The target is a plasmid stabilization protein from Hyphomicrobiales.

Target sequence: MRVELAAKAESDLRDIALFIAADNPARAMSFYEELETACLELARFPERFQVIHSSDGAEIRRRVYGKYVILYRFFKIRIVVLRVVRGSINLDALFDGSDSEI

Starting binder sequence: QKIIIKFLYFFYYYFDDDDDEDYKKILNQFLNYYELASAIYTAMMKKAKKNAKKGKNKKENKKLQALADGAIDFFLGRLIARVRAIKRRRRRRQ

The two are predicted to dock like this:
Amino acid sequence: MRVELAAKAESDLRDIALFIAADNPARAMSFYEELETACLELARFPERFQVIHSSDGAEIRRRVYGKYVILYRFFKIRIVVLRVVRGSINLDALFDGSDSEI
Amino acid sequence: QKIIIKFLYFFYYYFDDDDDEDYKKILNQFLNYYELASAIYTAMMKKAKKNAKKGKNKKENKKLQALADGAIDFFLGRLIARVRAIKRRRRRRQ
């Protein structure tokens, strides 16, 4: 089973690290590694985490990691990490006008 | 300078057998990691210079400089590992 990060998820990780680097650049590197590891660990038990959206047999799940939420889709033998966002983000806005995350 | 040469050599090796879509993905990921490494390096060096002027912990600043110097190599290593994994997976499918 393989975990892939969508382009938007890669940008999310970069933006989080850049935000932290403004005040704590050493922590930016370590936290980037922590988030990436948390994404890769989804392969262990991909159905463990809460379904937050379901449409046409496609399920989007979330894993909470500190102040952030990892949004991913599990389908067949693939996990696609869609986004990594602050937990305070309005999830309804993310699903507006789309079958899946961008 | 050395990182750019290593990147061009690695891309040249991959171009012998790759299609355009893999090339674009690899190039975009390199640019993303290079920009991130450069921004973190700059932030680390700026912070180390401020601490040195205030006479603060020299050992902490030296550690911060070492991390900044290694940031580009750190992200380049992750890029190389991802590219090798993509190539290994495509070979199995063929």
């Amino acid at each position: 089973m393989r975990v892939e990060l969508a382009a938007k998820a890669e940008s999310d990780l970069r933006d989080i690290a850049l935000f932290i680097a403004a005040d704590n650049p050493a922590r930016a590197m370590s936290f980037y590694e922590e988030l990436e590891t948390a994404c890769l660990e989804l392969a262990r038990f991909p159905e463990r985490f809460q379904v937050i959206h379901s449409s046409d047999g496609a399920e989007i799940r979330r894993r909470v990691y500190g102040k952030y939420v990892i949004l991913y889709r599990f389908f067949k033998i693939r996990i696609v990490v869609l986004r990594v966002v602050r937990g305070s983000i309005n999830l309804d806005a993310l699903f507006d006008g789309s079958d899946s995350e961008i | 300078q050395k990182i750019i040469i290593k990147f061009l050599y690695f891309f040249y090796y991959y171009f012998d057998d790759d299609d355009d879509e893999d090339y674009k993905k690899i190039l975009n990921q390199f640019l993303n990691y290079y920009e991130l490494a450069s921004a973190i390096y700059t932030a680390m060096m700026k912070k180390a210079k401020k601490n040195a002027k205030k006479g603060k912990n020299k050992k902490e600043n030296k550690k911060l400089q070492a991390l900044a110097d290694g940031a580009i190599d750190f992200f380049l290593g992750r890029l190389i590992a991802r590219v090798r994994a993509i190539k290994r997976r495509r070979r199995r499918r063929q």

All structures and binding outcomes here are predicted by computation, not measured.

Round 1 makes the binder mutations Tyr23→Lys/Met44→Leu in helix 2. The starting design has no reliable pose, so its contacts are unknown. Is the variant predicted to bind more strongly?

Result: Yes, and both mutations carry forward. Leu44 rests against target Pro25, while Lys23 makes no lasting contact. The nonpolar packing may help, but neither mutation is tested alone.

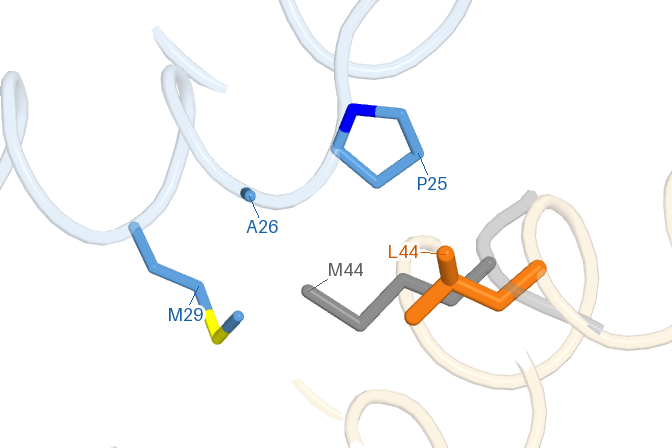
Met44→Leu with target Pro25, Ala26 and Met29, the old side chain in gray, the new in orange and the target's residues in blue. In every panel, a dashed line is a polar contact in that particular model; some don't hold up in repeat predictions, and the text doesn't count them.

Round 2 tries Leu36→Ile in helix 2, where leucine touches target Ala17, Leu18 and Tyr32. Where does it land relative to the best design so far?

Result: Far above it in predicted binding, and it is kept. Ile36 meets target Arg14, Ala17 and Tyr32. Binder Glu35 takes over target Leu18 and binder Ala43 reaches target Pro25, though some contacts elsewhere disappear. Branching nearer the backbone may seat the helix better.

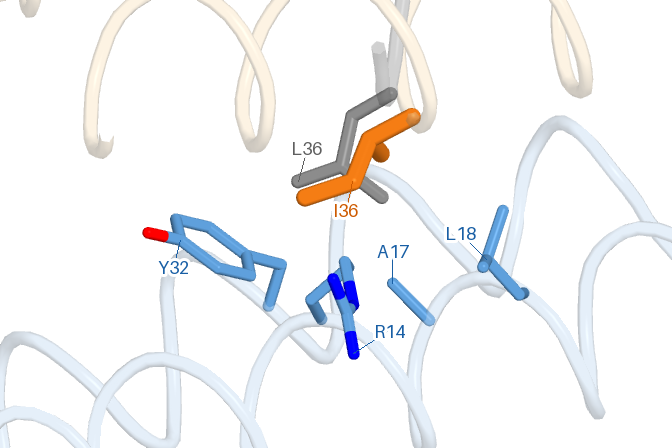
Leu36→Ile with target Arg14, Ala17, Leu18 and Tyr32.

Round 3 brings Asn28→Phe/Arg89→Ala. Asn28 in helix 2 has no steady partner, and Arg89 in helix 3 lies against the like-charged target Arg2. Is predicted binding better, worse or the same?

Result: About the same, so neither is kept. Phe28 covers target Ala7 and Glu10, while Ala89 loses touch. Lost hydrogen bonds to target Arg14 and Tyr32 may offset any gain.

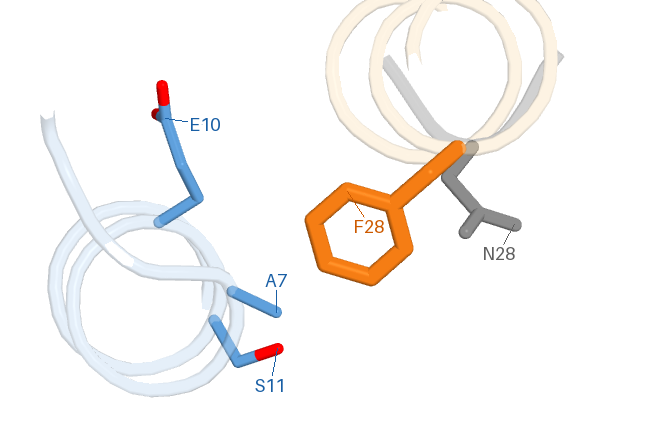
Asn28→Phe with target Ala7, Glu10 and Ser11.

Round 4 tests Tyr33→Phe in helix 2, where tyrosine packs against target Tyr32 and hydrogen-bonds to it. Does this make a stronger binder?

Result: Yes, it is predicted stronger, and Phe33 stays. The ring still meets target Tyr32, which now hydrogen-bonds to binder Arg82, and binder Phe75 regains target Met29. Removing the hydroxyl may free Tyr32 for a better partner.

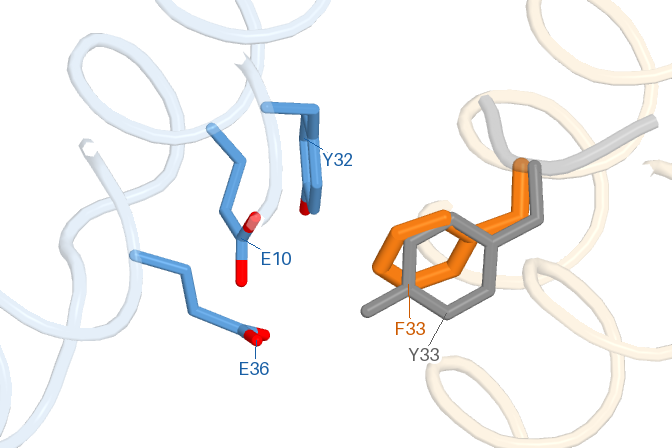
Tyr33→Phe with target Glu10, Tyr32 and Glu36.

Round 5 makes Ile40→Leu in helix 2, where isoleucine nestles among target Pro25, Ala28 and Met29. Where does this variant land?

Result: Far below the best design so far in predicted binding. Leu40 trades target Ala28 for Ala21, and binder Ala43, Phe75 and Arg82 lose packing. Since the two side chains are equal in size, shape probably matters here.

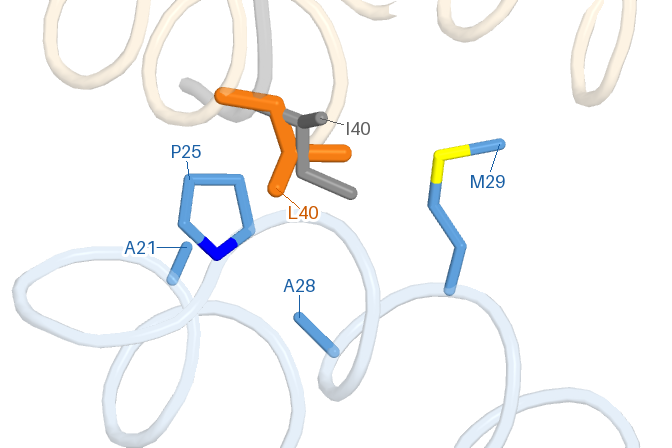
Ile40→Leu with target Ala21, Pro25, Ala28 and Met29.

Round 6, Ile40→Trp/Phe74→His, changes that isoleucine and a helix 3 ring lying on target Met29, Tyr32 and Glu33. Is the variant better, worse or the same?

Result: Predicted to be far worse, with no reliable pose. Tryptophan may be too bulky and histidine too polar, but their effects are not separated.

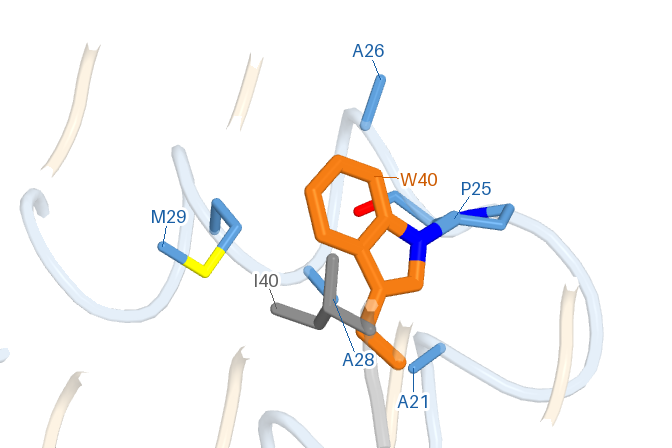
Ile40→Trp with target Ala21, Pro25, Ala26, Ala28 and Met29.

Round 7 tries Ile40→Lys, again at the position facing target Pro25, Ala28 and Met29. Is it stronger than the best design so far?

Result: No, it is predicted far weaker and cannot be placed with confidence. Burying a charge in this nonpolar patch is probably costly.

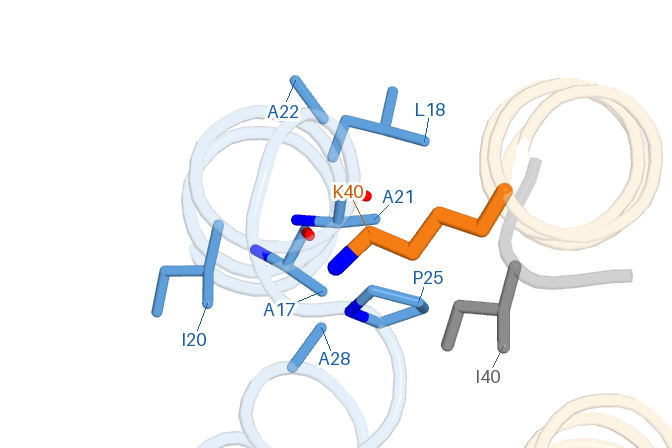
Ile40→Lys overlaid on the earlier pose, with target Ala17, Leu18, Ile20, Ala21, Ala22, Pro25 and Ala28.

Round 8 combines Phe33→Tyr/Ala43→Asp/Arg82→Gln. Phe33 touches target Tyr32, and Ala43 target Pro25. Arg82, in helix 3, forms salt bridges with target Glu10 and Glu36 and a hydrogen bond with Tyr32. Where does the combination land?

Result: Far lower in predicted binding, without a dependable pose. The restored hydroxyl, a charge beside proline and the removal of salt bridges could each contribute.

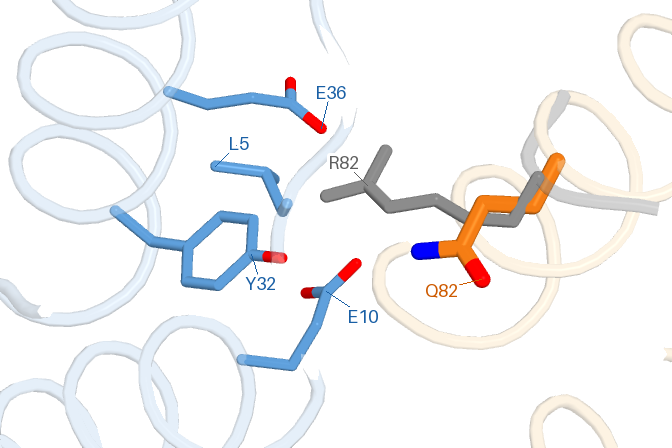
Arg82→Gln overlaid on the earlier pose, with target Leu5, Glu10, Tyr32 and Glu36.

Round 9 tests Phe74→His/Arg89→Glu. Phe74 covers target Met29, Tyr32 and Glu33, and Arg89 now pairs with target Glu4. Is binding better, worse or the same?

Result: Worse, as modelled. His74 keeps target Met29 and Glu33 but loses Tyr32, while Glu89 pairs with target Arg2 instead. The lost aromatic contact is a plausible cause, though the charge reversal may share in it.

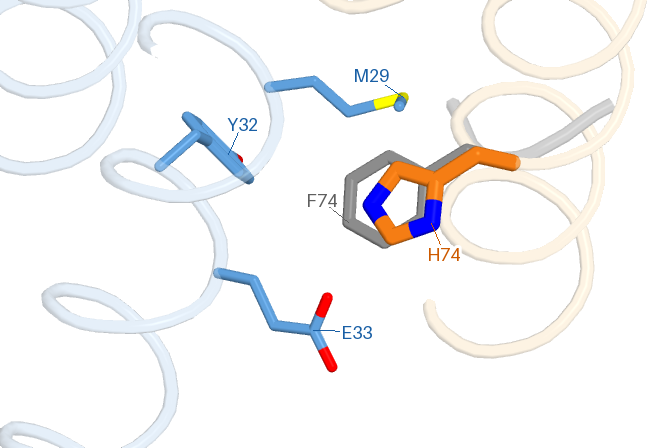
Phe74→His with target Met29, Tyr32 and Glu33.

Round 10 makes Asn32→Ala/Arg78→Asn. Asn32 in helix 2 leans on target Arg14, and Arg78 in helix 3 forms a salt bridge with target Glu36. Is the variant stronger?

Result: No, it is computed to be far weaker, with no trustworthy pose. Short, neutral asparagine cannot replace the salt bridge, which may explain the drop, although Ala32 could also matter.

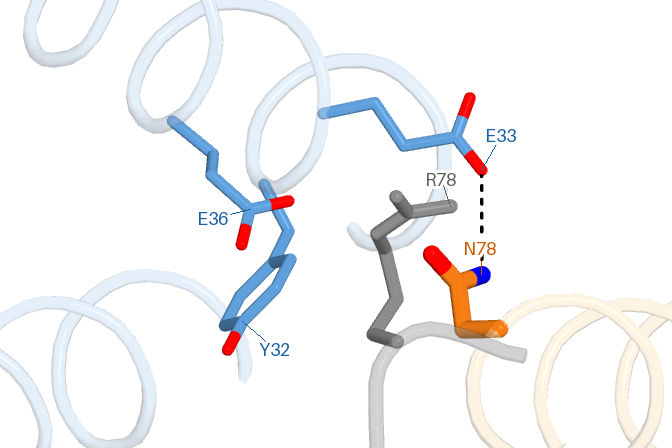
Arg78→Asn with target Tyr32, Glu33 and Glu36.

Round 11 tries Ala39→Ile in helix 2, where alanine only grazes target Leu18. Where does it land against the best design so far?

Result: Far below it in predicted binding. Ile39 packs against target Leu18, but binder Ile40 loses target Ala28 and binder Ala43 loses target Pro25. The added bulk may lever the helix out of place.

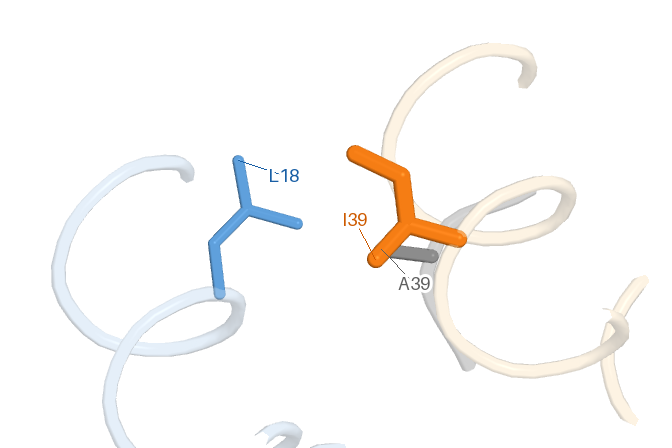
Ala39→Ile with target Leu18.

Round 12 brings Phe33→His/Ile40→Leu/Arg89→Ala. The old residues meet, respectively, the target's Tyr32, its patch around Ala28, and its Glu4. Is this better, worse or the same?

Result: Far worse, by prediction. His33 hydrogen-bonds to target Tyr32, Leu40 again swaps target Ala28 for Ala21, and Ala89 touches target Arg2. Leu40 alone causes a large drop, so it may suffice here.

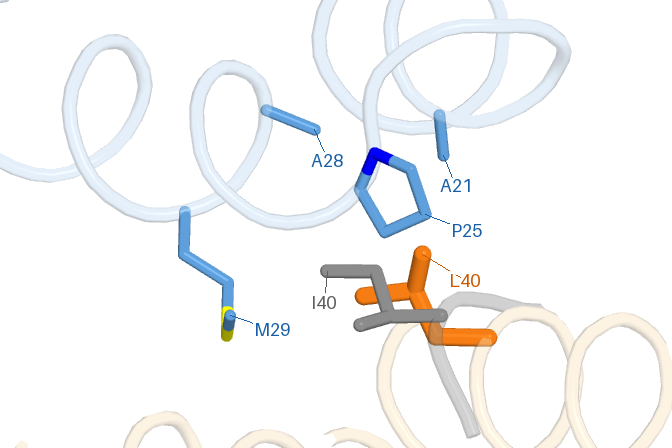
Ile40→Leu with target Ala21, Pro25, Ala28 and Met29.

Round 13 tests Phe75→Leu in helix 3, where the ring contacts target Met29 and Tyr32. Does leucine give a stronger binder?

Result: No, predicted binding is weaker. Leu75 has no lasting contact, although binder Ala71 now meets target Met29. Leucine probably lacks the ring's reach.

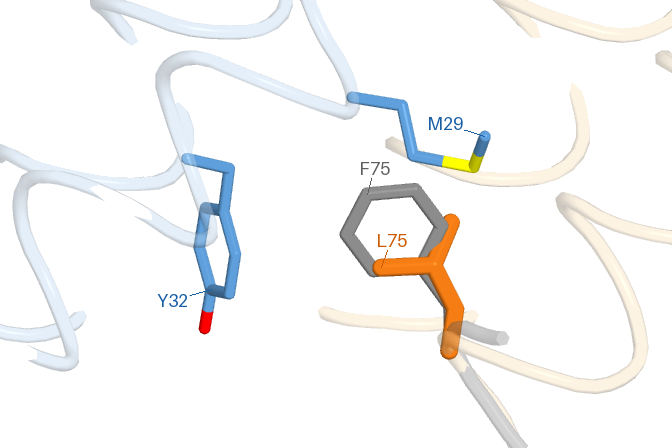
Phe75→Leu with target Met29 and Tyr32.

Round 14 applies Asn28→Phe/Lys47→Glu/Arg92→Glu to the best design so far, still that of round 4. Asn28 has no steady partner, Lys47 in helix 2 brushes target Asp23 and Pro25, and Arg92 in helix 3 sits near target Arg2. Where does the variant land?

Result: Higher in predicted binding, and all three carry forward. Phe28 covers target Ala7 and Glu10, Glu47 makes no stable contact, and Glu92 forms a salt bridge with target Arg2. Turning repulsion into attraction plausibly helps, but no variant isolates it.

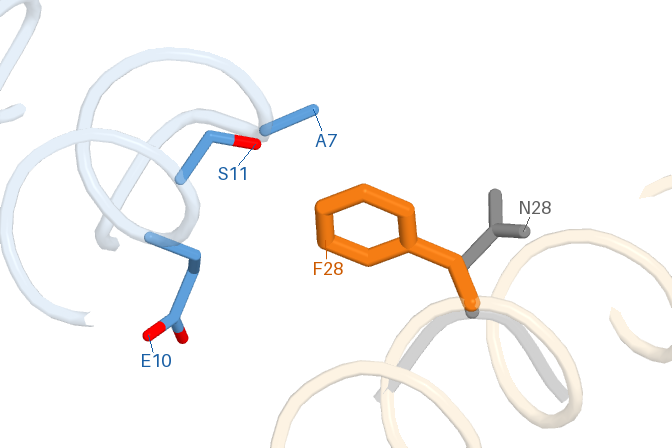
Asn28→Phe with target Ala7, Glu10 and Ser11.

Round 15 makes Ile40→Val/Ala43→Gly. Both old residues touch target Pro25, and the isoleucine also reaches target Ala28 and Met29. Is predicted binding better, worse or the same?

Result: About the same, so neither is adopted. Val40 retains only target Pro25, which Gly43 skims. New packing by binder Leu44 on target Ala26 and binder Ala71 on target Met29 may compensate.

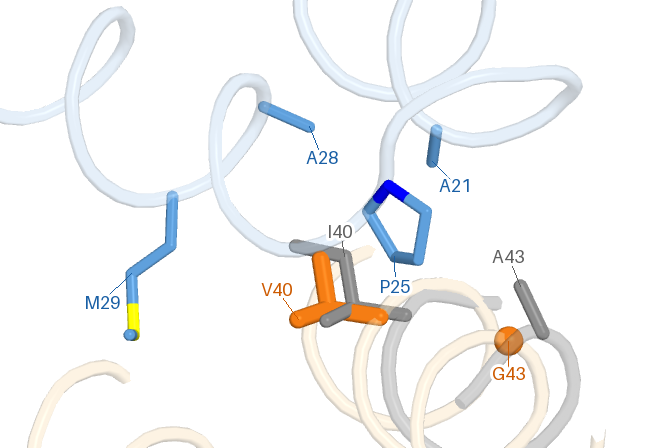
Ile40→Val/Ala43→Gly with target Ala21, Pro25, Ala28 and Met29.

Round 16 tries Tyr14→Thr/Gln29→Leu. Tyr14 in helix 1 has no regular target contact, while Gln29 in helix 2 hydrogen-bonds to target Glu10. Is the variant stronger?

Result: No, it is predicted to be equivalent and is set aside. Thr14 stays uninvolved, and Leu29 rests against target Glu10, so packing may stand in for the hydrogen bond.

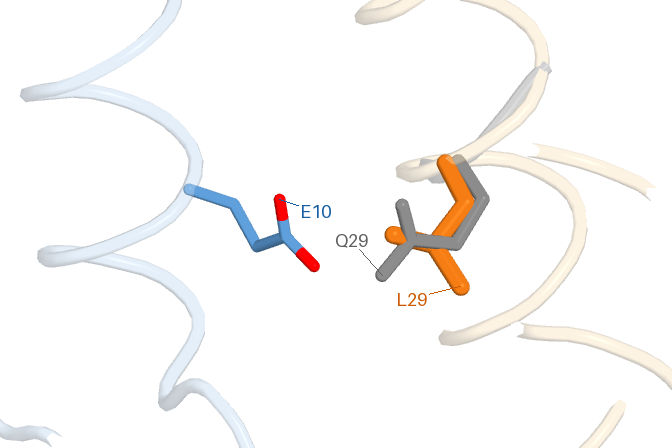
Gln29→Leu with target Glu10.

Round 17, Ile40→Val/Ala43→Gly/Arg89→Ala, changes the pair at target Pro25 and the arginine bridging to target Glu4. Where does it land?

Result: On par in predicted binding, so the best design so far stands. Val40 and Gly43 behave as in round 15, and Ala89 loses contact. The similar outcomes suggest that this salt bridge adds little.

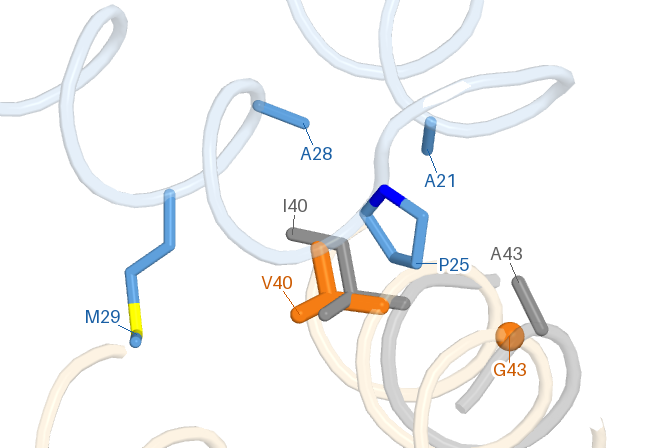
Ile40→Val/Ala43→Gly with target Ala21, Pro25, Ala28 and Met29.

Round 18 tests Ile40→Val alone, where isoleucine meets target Pro25, Ala28 and Met29. Is it better, worse or the same?

Result: About the same, as computed, and isoleucine stays. Val40 holds only target Pro25, while binder Arg78 gains a salt bridge with target Glu33. Valine branches near the backbone as isoleucine does, which may explain why it is tolerated and leucine is not.

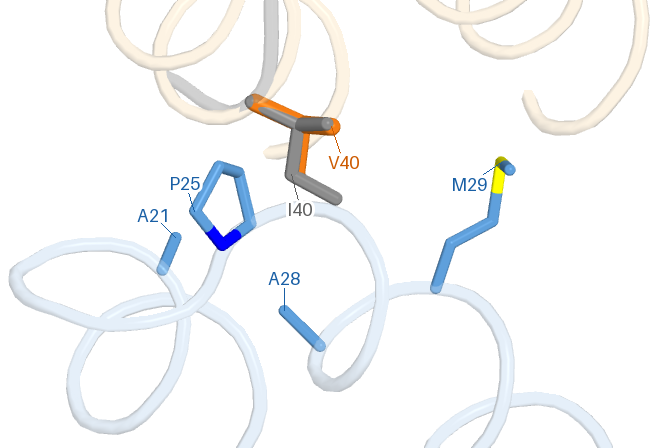
Ile40→Val with target Ala21, Pro25, Ala28 and Met29.

The overall best design comes from round 14 and carries Tyr23→Lys/Asn28→Phe/Tyr33→Phe/Leu36→Ile/Met44→Leu/Lys47→Glu/Arg92→Glu. It has a confidently modelled interface and is predicted to bind far better than the start.

Final binder sequence: QKIIIKFLYFFYYYFDDDDDEDKKKILFQFLNFYEIASAIYTALMKEAKKNAKKGKNKKENKKLQALADGAIDFFLGRLIARVRAIKRRRRERQ

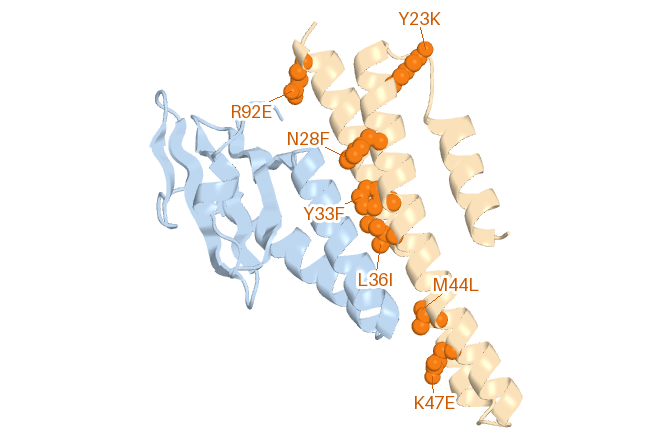
The final complex, with the target in pale blue, the binder in pale orange and side chains that differ from the start as orange spheres.

So what does this target want? On binder helix 2, the predictions favor closely fitted nonpolar side chains: isoleucine at 36 against target Arg14 and Tyr32, phenylalanine at 33 against that same tyrosine, and isoleucine or valine at 40 against target Pro25. On helix 3, they favor phenylalanine at 75, and probably 74, over target Met29 and Tyr32.

With evidence only from combined mutations, they also favor arginines at 78 and 82 facing the target's acidic Glu36 and Glu10, glutamate at 92 facing target Arg2, and nonpolar packing by binder Phe28 and Leu44. Binder positions 29 and 89 appear more forgiving.

The predictions argue against leucine or lysine at 40, a bulky isoleucine at 39 and leucine at 75, and less directly against tryptophan at 40, aspartate at 43 and histidine at 74.